Design review of a minibinder against a bacterial kinase

The binder covered a largely helical surface of the target, a bacterial kinase. Prolines, valines, alanines and tyrosines made much of this surface hydrophobic, with glutamates among them and a histidine and an asparagine on a neighboring loop.

Target sequence: MLIVLSGLPGSGKTTVARELVGRLSAVYLRIDAIEQALVSAKVLAGEVGPAGYEVAYALARSNLALGLTVVADCVNPLPVTREAWRAVAASASSRVLEVEIGCSDVAEHRRRVELRAPDIPGHALPDWASVLRHNYAPWTTDRLVIDTATVGAAEAAQRIVAAART

Starting binder, 89 residues: REEYFTFFFDIDDLPSNPEVTVDVDDDNGIIIVRIYINGELAEEVEIDIDDEGGDVVAEFEDSDGDEYEVSAAFYEGWVWILLRRIRRR

Folding the sequences together gives this model.
């Protein structure tokens, strides 16, 4: 099955993803890591654009077709990016679980963004101003909502596993 | 221009997929996305470059009566396009 973790930088997605992948033995696709690898390889003529998502969609489809569970970790800011994840799962005859991860405590969200250490070599972390300016479209479709202001990563992973089994 | 790229998905999901081509044009800040199926124009949608992250969705048919949905947006200097075949349940 496909599990898509969506949310703004600093929302706790990657912490939740690490807990979740450990519990499911899933293939982990982190779009930030894919994008940084493309940039570092210096094979692009310009900005990375949608290339990280295109690579992630192709890898997800291949792994789902092999019967593997896939966890995708991305901002997922557009209706078109979200629909593309659903299309990937459908093309592999796989179920999809869509998860929106946020932090409702604005001061804590800001603290996480500002105090976070880089964990991808060469990747520049966004500042709080760039997080606030992010064009993140509101969700108009059903999803599992996780608020990391009130739910720790272990509990979040347990809820996602429970939802994946239904 | 090199700042516009097409991204579409679900074209090769079936053994005998129709031939799909996408043409993207810019007319004074209006992005024109044209969908051709088996060489015939099936749909055209417009995106205002100043409406970044705005979503344009259209449903259409090809000349054989097959149904499709195109979703398109301009975001961070790129045109993001998903074309899918509509499957009725």
């Amino acid at each position: 099955m496909l599990i898509v973790l969506s949310g703004l930088p600093g929302s706790g997605k990657t912490t939740v993803a690490r807990e979740l992948v450990g519990r499911l033995s899933a293939v982990y696709l982190r779009i930030d890591a894919i994008e940084q690898a493309l940039v570092s390889a210096k094979v692009l003529a310009g900005e990375v654009g949608p290339a990280g998502y295109e690579v992630a969609y192709a890898l997800a489809r291949s792994n789902l077709a092999l019967g593997l569970t896939v966890v995708a970790d991305c901002v997922n800011p557009l209706p078109v990016t979200r629909e593309a994840w659903r299309a990937v799962a459908a093309s592999a005859s796989s179920r999809v679980l869509e998860v929106e991860i946020g932090c409702s405590d604005v001061a804590e969200h800001r603290r996480r963004v500002e105090l976070r250490a880089p964990d991808i070599p060469g990747h520049a972390l966004p500042d709080w101003a760039s997080v606030l300016r992010h064009n993140y479209a509101p969700w108009t479709t059903d999803r599992l909502v996780i608020d990391t202001a009130t739910v720790g990563a272990a509990e979040a992973a347990q809820r996602i596993v429970a939802a994946a089994r239904t | 221009r090199e700042e516009y790229f097409t991204f579409f998905f679900d074209i090769d999901d079936l053994p005998s997929n129709p031939e799909v081509t996408v043409d993207v044009d810019d007319d004074n800040g209006i992005i024109i996305v044209r969908i051709y199926i088996n060489g015939e124009l099936a749909e055209e949608v417009e995106i205002d470059i100043d409406d970044e992250g705005g979503d344009v969705v259209a449903e259409f048919e090809d000349s054989d009566g097959d149904e499709y949905e195109v979703s398109a947006a301009f975001y961070e200097g790129w045109v993001w396009i998903l074309l899918r075949r509509i499957r009725r349940r």

No experiments informed this review, and its structures and binding effects are all computational predictions.

The starting binder met the target mainly through its strands. Phe7 and Phe9, on the first strand, spanned target Glu54, Tyr57, Ala87 and Val88. On the sixth, Ser71 touched target Val80, and Tyr75 hydrogen bonded to target His134. On the seventh, Trp78 and Trp80 covered target Gly49 and Pro50, while Leu82 and Arg84 met target Glu83. Each variant was made from, and compared with, the best binder so far, called the reference.

The first variant combined Phe7 to Arg, Asp12 to Tyr, Leu82 to Trp and Arg84 to Tyr. It greatly underperformed the starting binder in silico and was discarded. It could not be placed reliably on the target, so its new contacts were unknown. Losing the ring against target Tyr57, crowding target Ala84 or removing the salt bridge to target Glu83 could each have contributed.

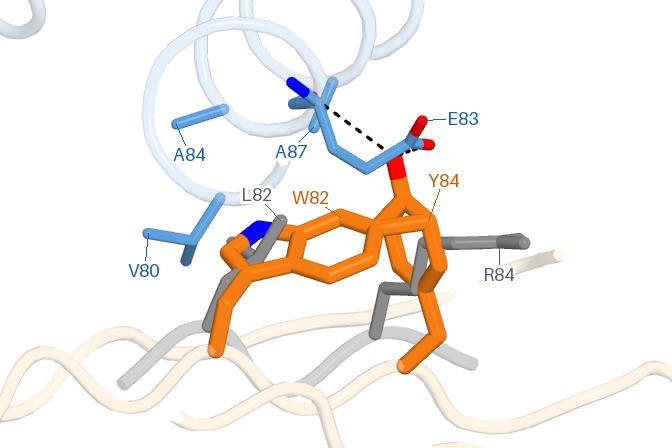
Leu82 to Trp and Arg84 to Tyr near target Val80, Glu83, Ala84 and Ala87, with old side chains gray, new ones orange and target residues blue. In every panel, a dashed line is a polar contact in that particular model; the text follows the consensus of the predictions, so the two can differ.

Ser71 to Arg was predicted to boost binding greatly, and this variant became the reference. Serine had reached only target Val80, whereas arginine lay against target Pro79, Val80 and Glu83. Its long chain probably covered more hydrophobic surface while bringing positive charge toward the glutamate. Binder Phe5 also gained contact with target Pro50, and binder Trp80 with target Val80.

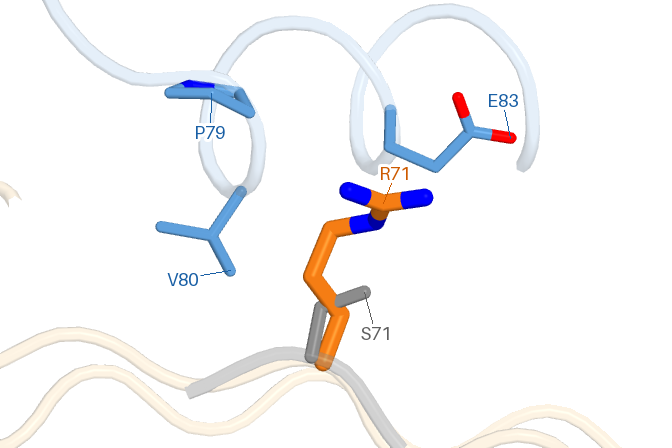
Ser71 to Arg beside target Pro79, Val80 and Glu83.

With Phe5 to Ile, Phe8 to Leu, Gly53 to Glu and Asp55 to Glu, predicted affinity decreased sharply, and the reference stood. Ile5 lost the ring's contacts with target Pro50 and Glu54, and binder Trp80 left target Val80. Leu8 only grazed target Glu54, and binder Glu53 found no lasting partner. Glu55 added a hydrogen bond to the backbone of target Val80, apparently too little to compensate, though no single replacement could be blamed.

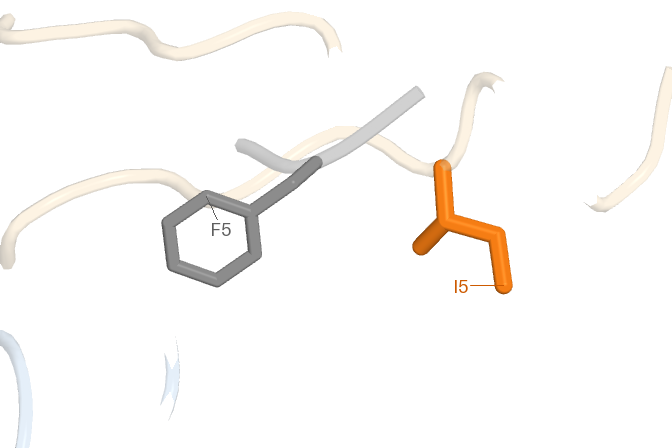
Phe5 to Ile, with the old binder laid onto the new pose.

Phe5 to Tyr left predicted affinity about the same and was not adopted. Phenylalanine had rested on target Pro50 and Glu54, while tyrosine merely brushed Glu54, and binder Trp80 again lost target Val80. The contacts did not explain why this cost so little.

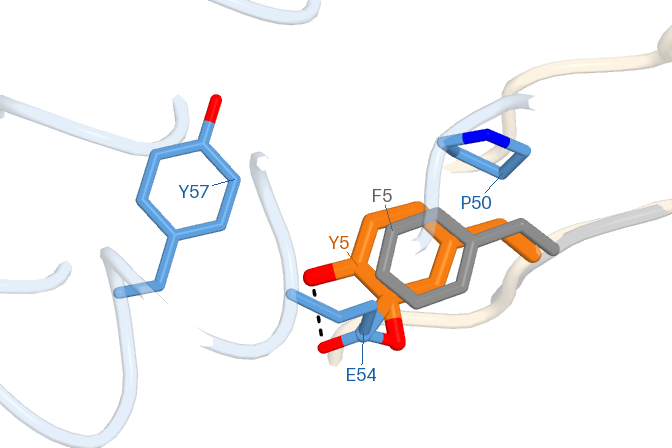
Phe5 to Tyr near target Pro50, Glu54 and Tyr57.

Together, Phe9 to Met, Asp55 to Asn, Arg71 to His and Tyr75 to Phe were predicted to diminish binding, so none was kept. Met9 traded target Ala87 and Val88 for Tyr57 and Ala84. Asn55 stayed on target Pro79, which the shorter His71 no longer reached. Phe75 preserved the packing against target Pro77, Leu78 and Asn135 but, lacking a hydroxyl, lost the hydrogen bond to target His134. The losses at binder positions 71 and 75 were both plausible causes.

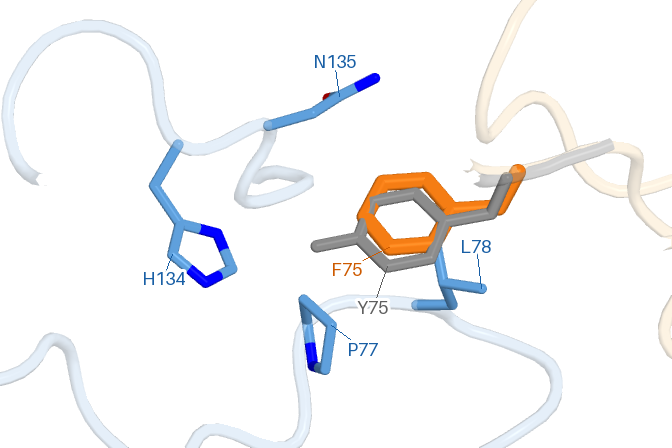
Tyr75 to Phe among target Pro77, Leu78, His134 and Asn135.

The Glu69 to Lys variant outperformed the reference in silico and took its place. On the sixth strand, Glu69 had held a negative charge close to target Glu83. Lysine packed against that glutamate and formed a salt bridge, presumably turning repulsion into attraction. Binder Arg71 now bridged to target Glu83 as well, despite nearing the like-charged target Arg86, and binder Arg84 gained packing on the same glutamate.

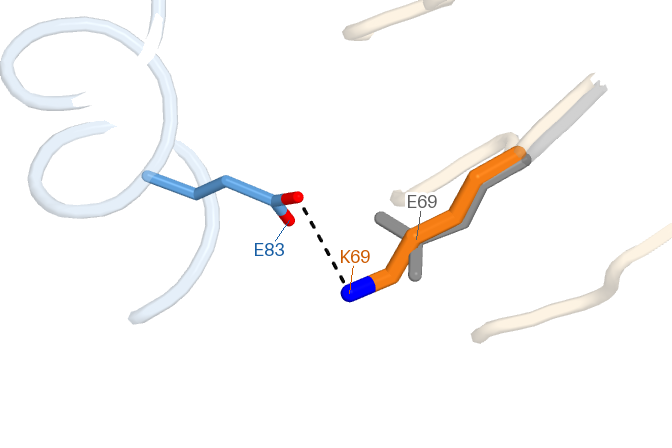
Glu69 to Lys beside target Glu83.

Asp55 to His, Tyr75 to Phe, Glu76 to Met and Arg84 to Tyr jointly caused a large decrease in predicted affinity and were dropped. His55 lost target Pro79, and Phe75 lost target His134 and Asn135, while Met76 settled against target Gly49. Tyr84 exchanged a salt bridge to target Glu83 for a hydrogen bond to its backbone, and binder Lys69 stopped packing there. The damage may have been spread over several sites.

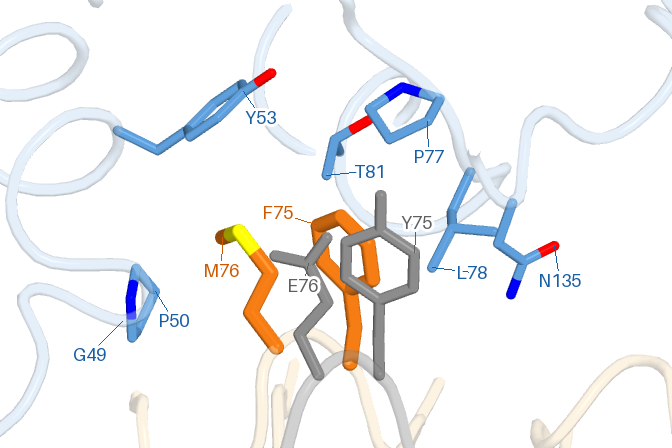
Tyr75 to Phe and Glu76 to Met, with target residues including Gly49, Pro77, Leu78 and Asn135.

A variant carrying Phe7 to Tyr, Asp13 to Tyr, Arg71 to Leu and Ala73 to Trp underperformed in silico by a wide margin, leaving the reference in place. Tyr7 came off target Tyr57, and Tyr13 made no stable contact. Leu71 kept arginine's packing partners but could not form its salt bridge, and binder Lys69 lost its packing on target Glu83. Trp73 added contact with target Leu78 and Pro79, but whether its bulk helped or hurt could not be separated out.

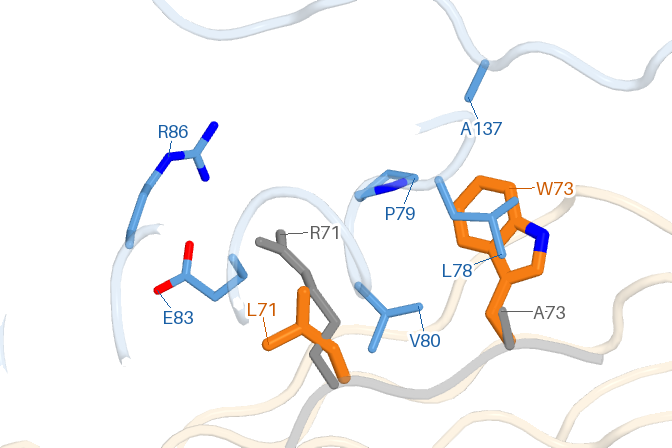
Arg71 to Leu and Ala73 to Trp near target Leu78, Pro79, Val80, Glu83 and Arg86.

Thr6 to Val made no clear difference to predicted binding, and the reference was unchanged. Neither side chain engaged the target, as expected on a strand whose alternate residues faced the interface. Binder Phe9 picked up target Tyr57 and Ala84 without evident benefit.

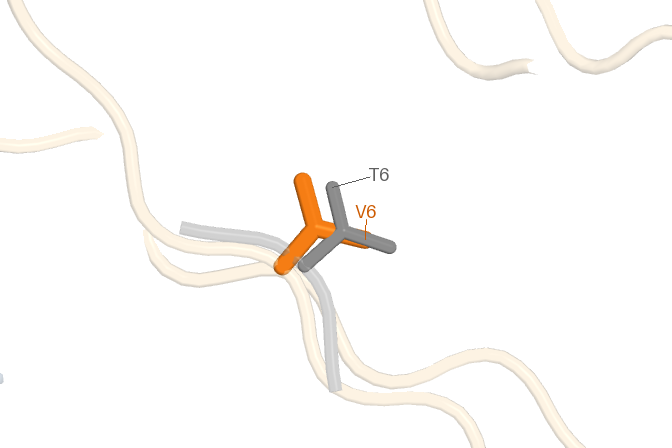
Thr6 to Val, with no target residue close enough to draw.

Glu52 to Leu was predicted to diminish binding and was set aside. This binder loop residue had made a backbone hydrogen bond to target Asn135, and with leucine the contact disappeared. A hydrophobic side chain may have shifted the loop enough to break it.

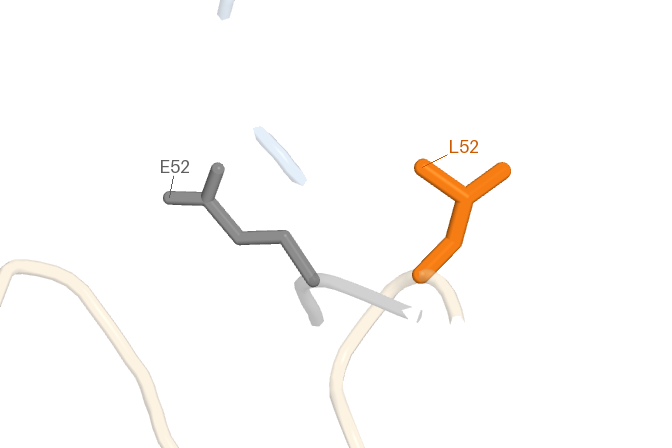
Glu52 to Leu, with the old binder laid onto the new pose.

Phe9 to Leu performed on a par with the reference in silico and was not carried forward. Leucine kept target Val88 and gave up Ala87, suggesting that a smaller hydrophobic group sufficed here.

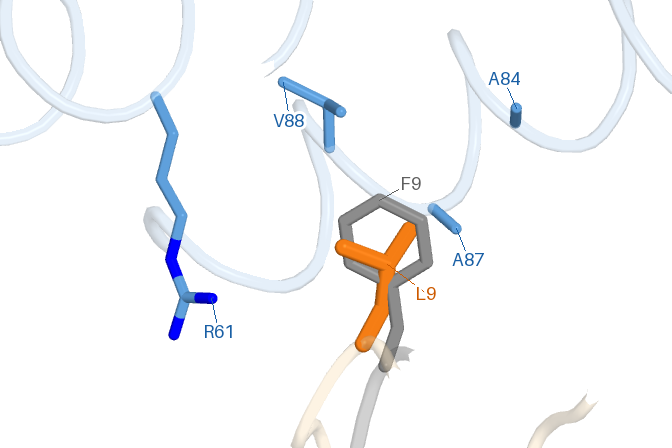
Phe9 to Leu near target Arg61, Ala84, Ala87 and Val88.

After Trp80 to Phe, predicted affinity decreased steeply, so tryptophan stayed. The indole had lain against target Pro50, Tyr53 and Thr81. The smaller ring kept Pro50 but exchanged the others for target Leu78 and Val80. Binder Phe7 gained target Pro50, while binder Lys69 lost packing on target Glu83. Phenylalanine probably could not fill the space toward target Tyr53 and Thr81.

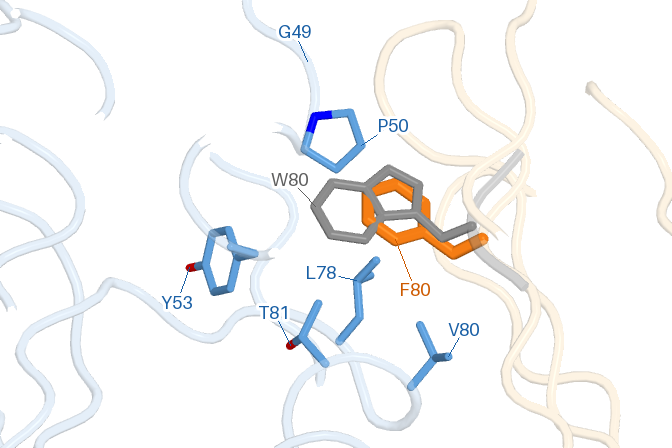
Trp80 to Phe among target Gly49, Pro50, Tyr53, Leu78, Val80 and Thr81.

Glu2 to Asp, Thr6 to Val, Glu76 to Arg and Arg84 to Leu were together predicted to boost binding, and all four entered the reference. Asp2 and Val6 made no lasting target contact. Arg76 hydrogen bonded to target His134, which glutamate had only skimmed. Leu84 still packed on target Glu83 but gave up the salt bridge and the contact with target Ala87. The new hydrogen bond was a plausible contributor, although this variant did not isolate it.

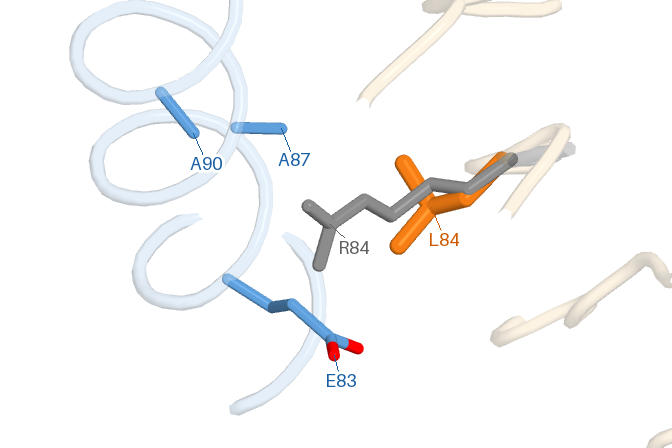
Arg84 to Leu near target Glu83, Ala87 and Ala90.

Lys69 to Arg underperformed in silico, and lysine was retained. Arginine kept the salt bridge to target Glu83 without packing against it, and binder Trp80 lost target Val80, though binder Arg76 gained packing on target His134. Since the charge was unchanged, side-chain shape seemed to matter too.

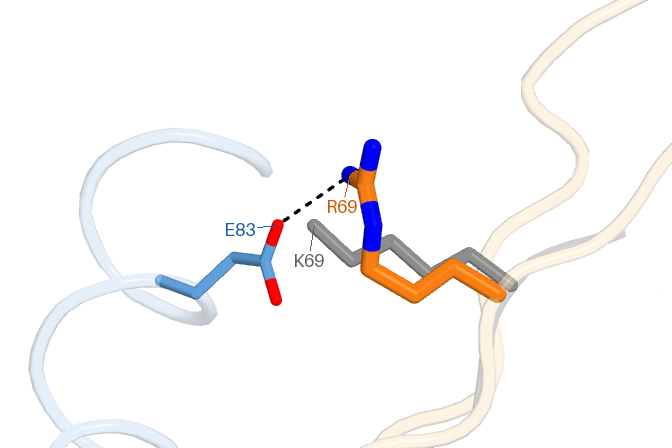
Lys69 to Arg beside target Glu83.

Arg76 to Val was predicted to diminish binding severely and was rejected. The hydrogen bond from this binder loop to target His134 vanished, and the short, nonpolar valine offered no contact in its place. This supported a role for Arg76 in the earlier gain, although the comparison here was with valine rather than glutamate.

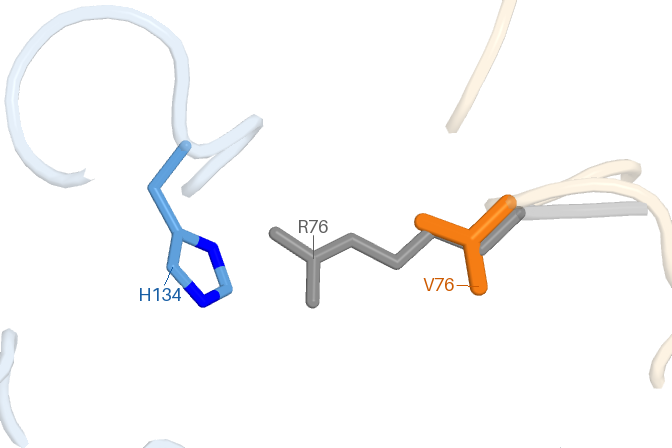
Arg76 to Val near target His134.

With Phe7 to Tyr alone, predicted affinity decreased, and the reference held. Both rings packed on target Glu54 and Tyr57, so the contacts did not account for the difference. The hydroxyl may have been costly to bury.

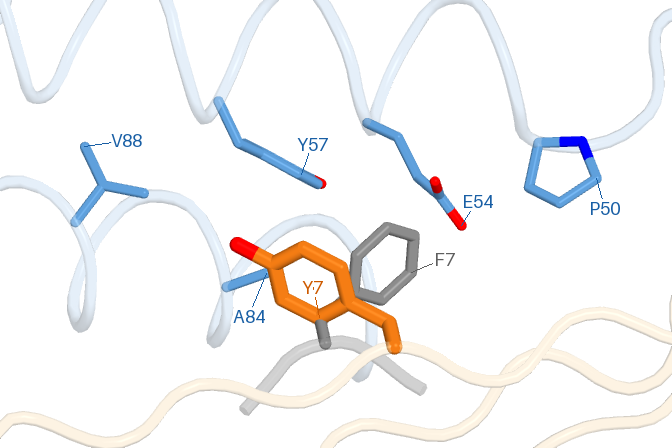
Phe7 to Tyr near target Pro50, Glu54, Tyr57, Ala84 and Val88.

The best design overall carried Glu2 to Asp, Thr6 to Val, Glu69 to Lys, Ser71 to Arg, Glu76 to Arg and Arg84 to Leu. It far outperformed the starting binder in silico, and its interface was modelled with confidence.

Final binder: RDEYFVFFFDIDDLPSNPEVTVDVDDDNGIIIVRIYINGELAEEVEIDIDDEGGDVVAEFEDSDGDEYKVRAAFYRGWVWILLLRIRRR

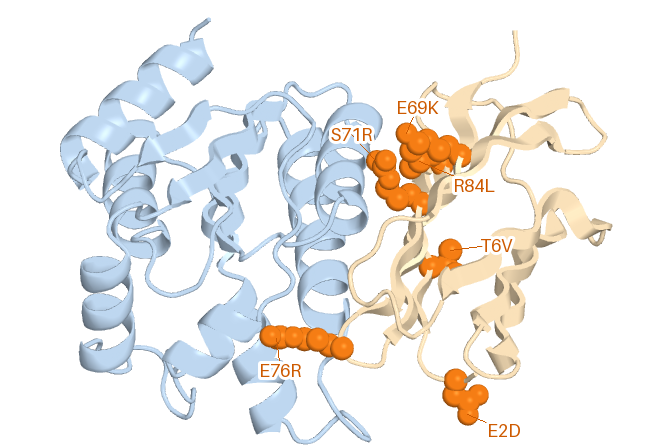
The whole final complex, with the target pale blue, the binder pale orange and side chains that differ from the start as orange spheres.

The predictions favored a binder with an aromatic face and long, positive side chains around target Glu83. Single replacements gave the clearest support to Trp80 against target Pro50, Tyr53 and Thr81, Phe7 against target Glu54 and Tyr57, Arg71 across target Pro79, Val80 and Glu83, and Lys69 paired with that glutamate. At the target loop bearing His134 and Asn135, they favored hydrogen bonding by binder Arg76 and Glu52, and probably Tyr75, which was changed only in combination. Binder Ile11, Asp55, Trp78 and Leu82 supplied further packing but were never tested individually.

There was some latitude in the binder, with tyrosine tolerated at position 5, leucine at 9 and, alongside other replacements, leucine at 84. The predictions disfavored glutamate or arginine in place of Lys69, serine at 71, valine at 76, leucine at 52, a hydroxyl on the ring at 7 and a smaller ring at 80.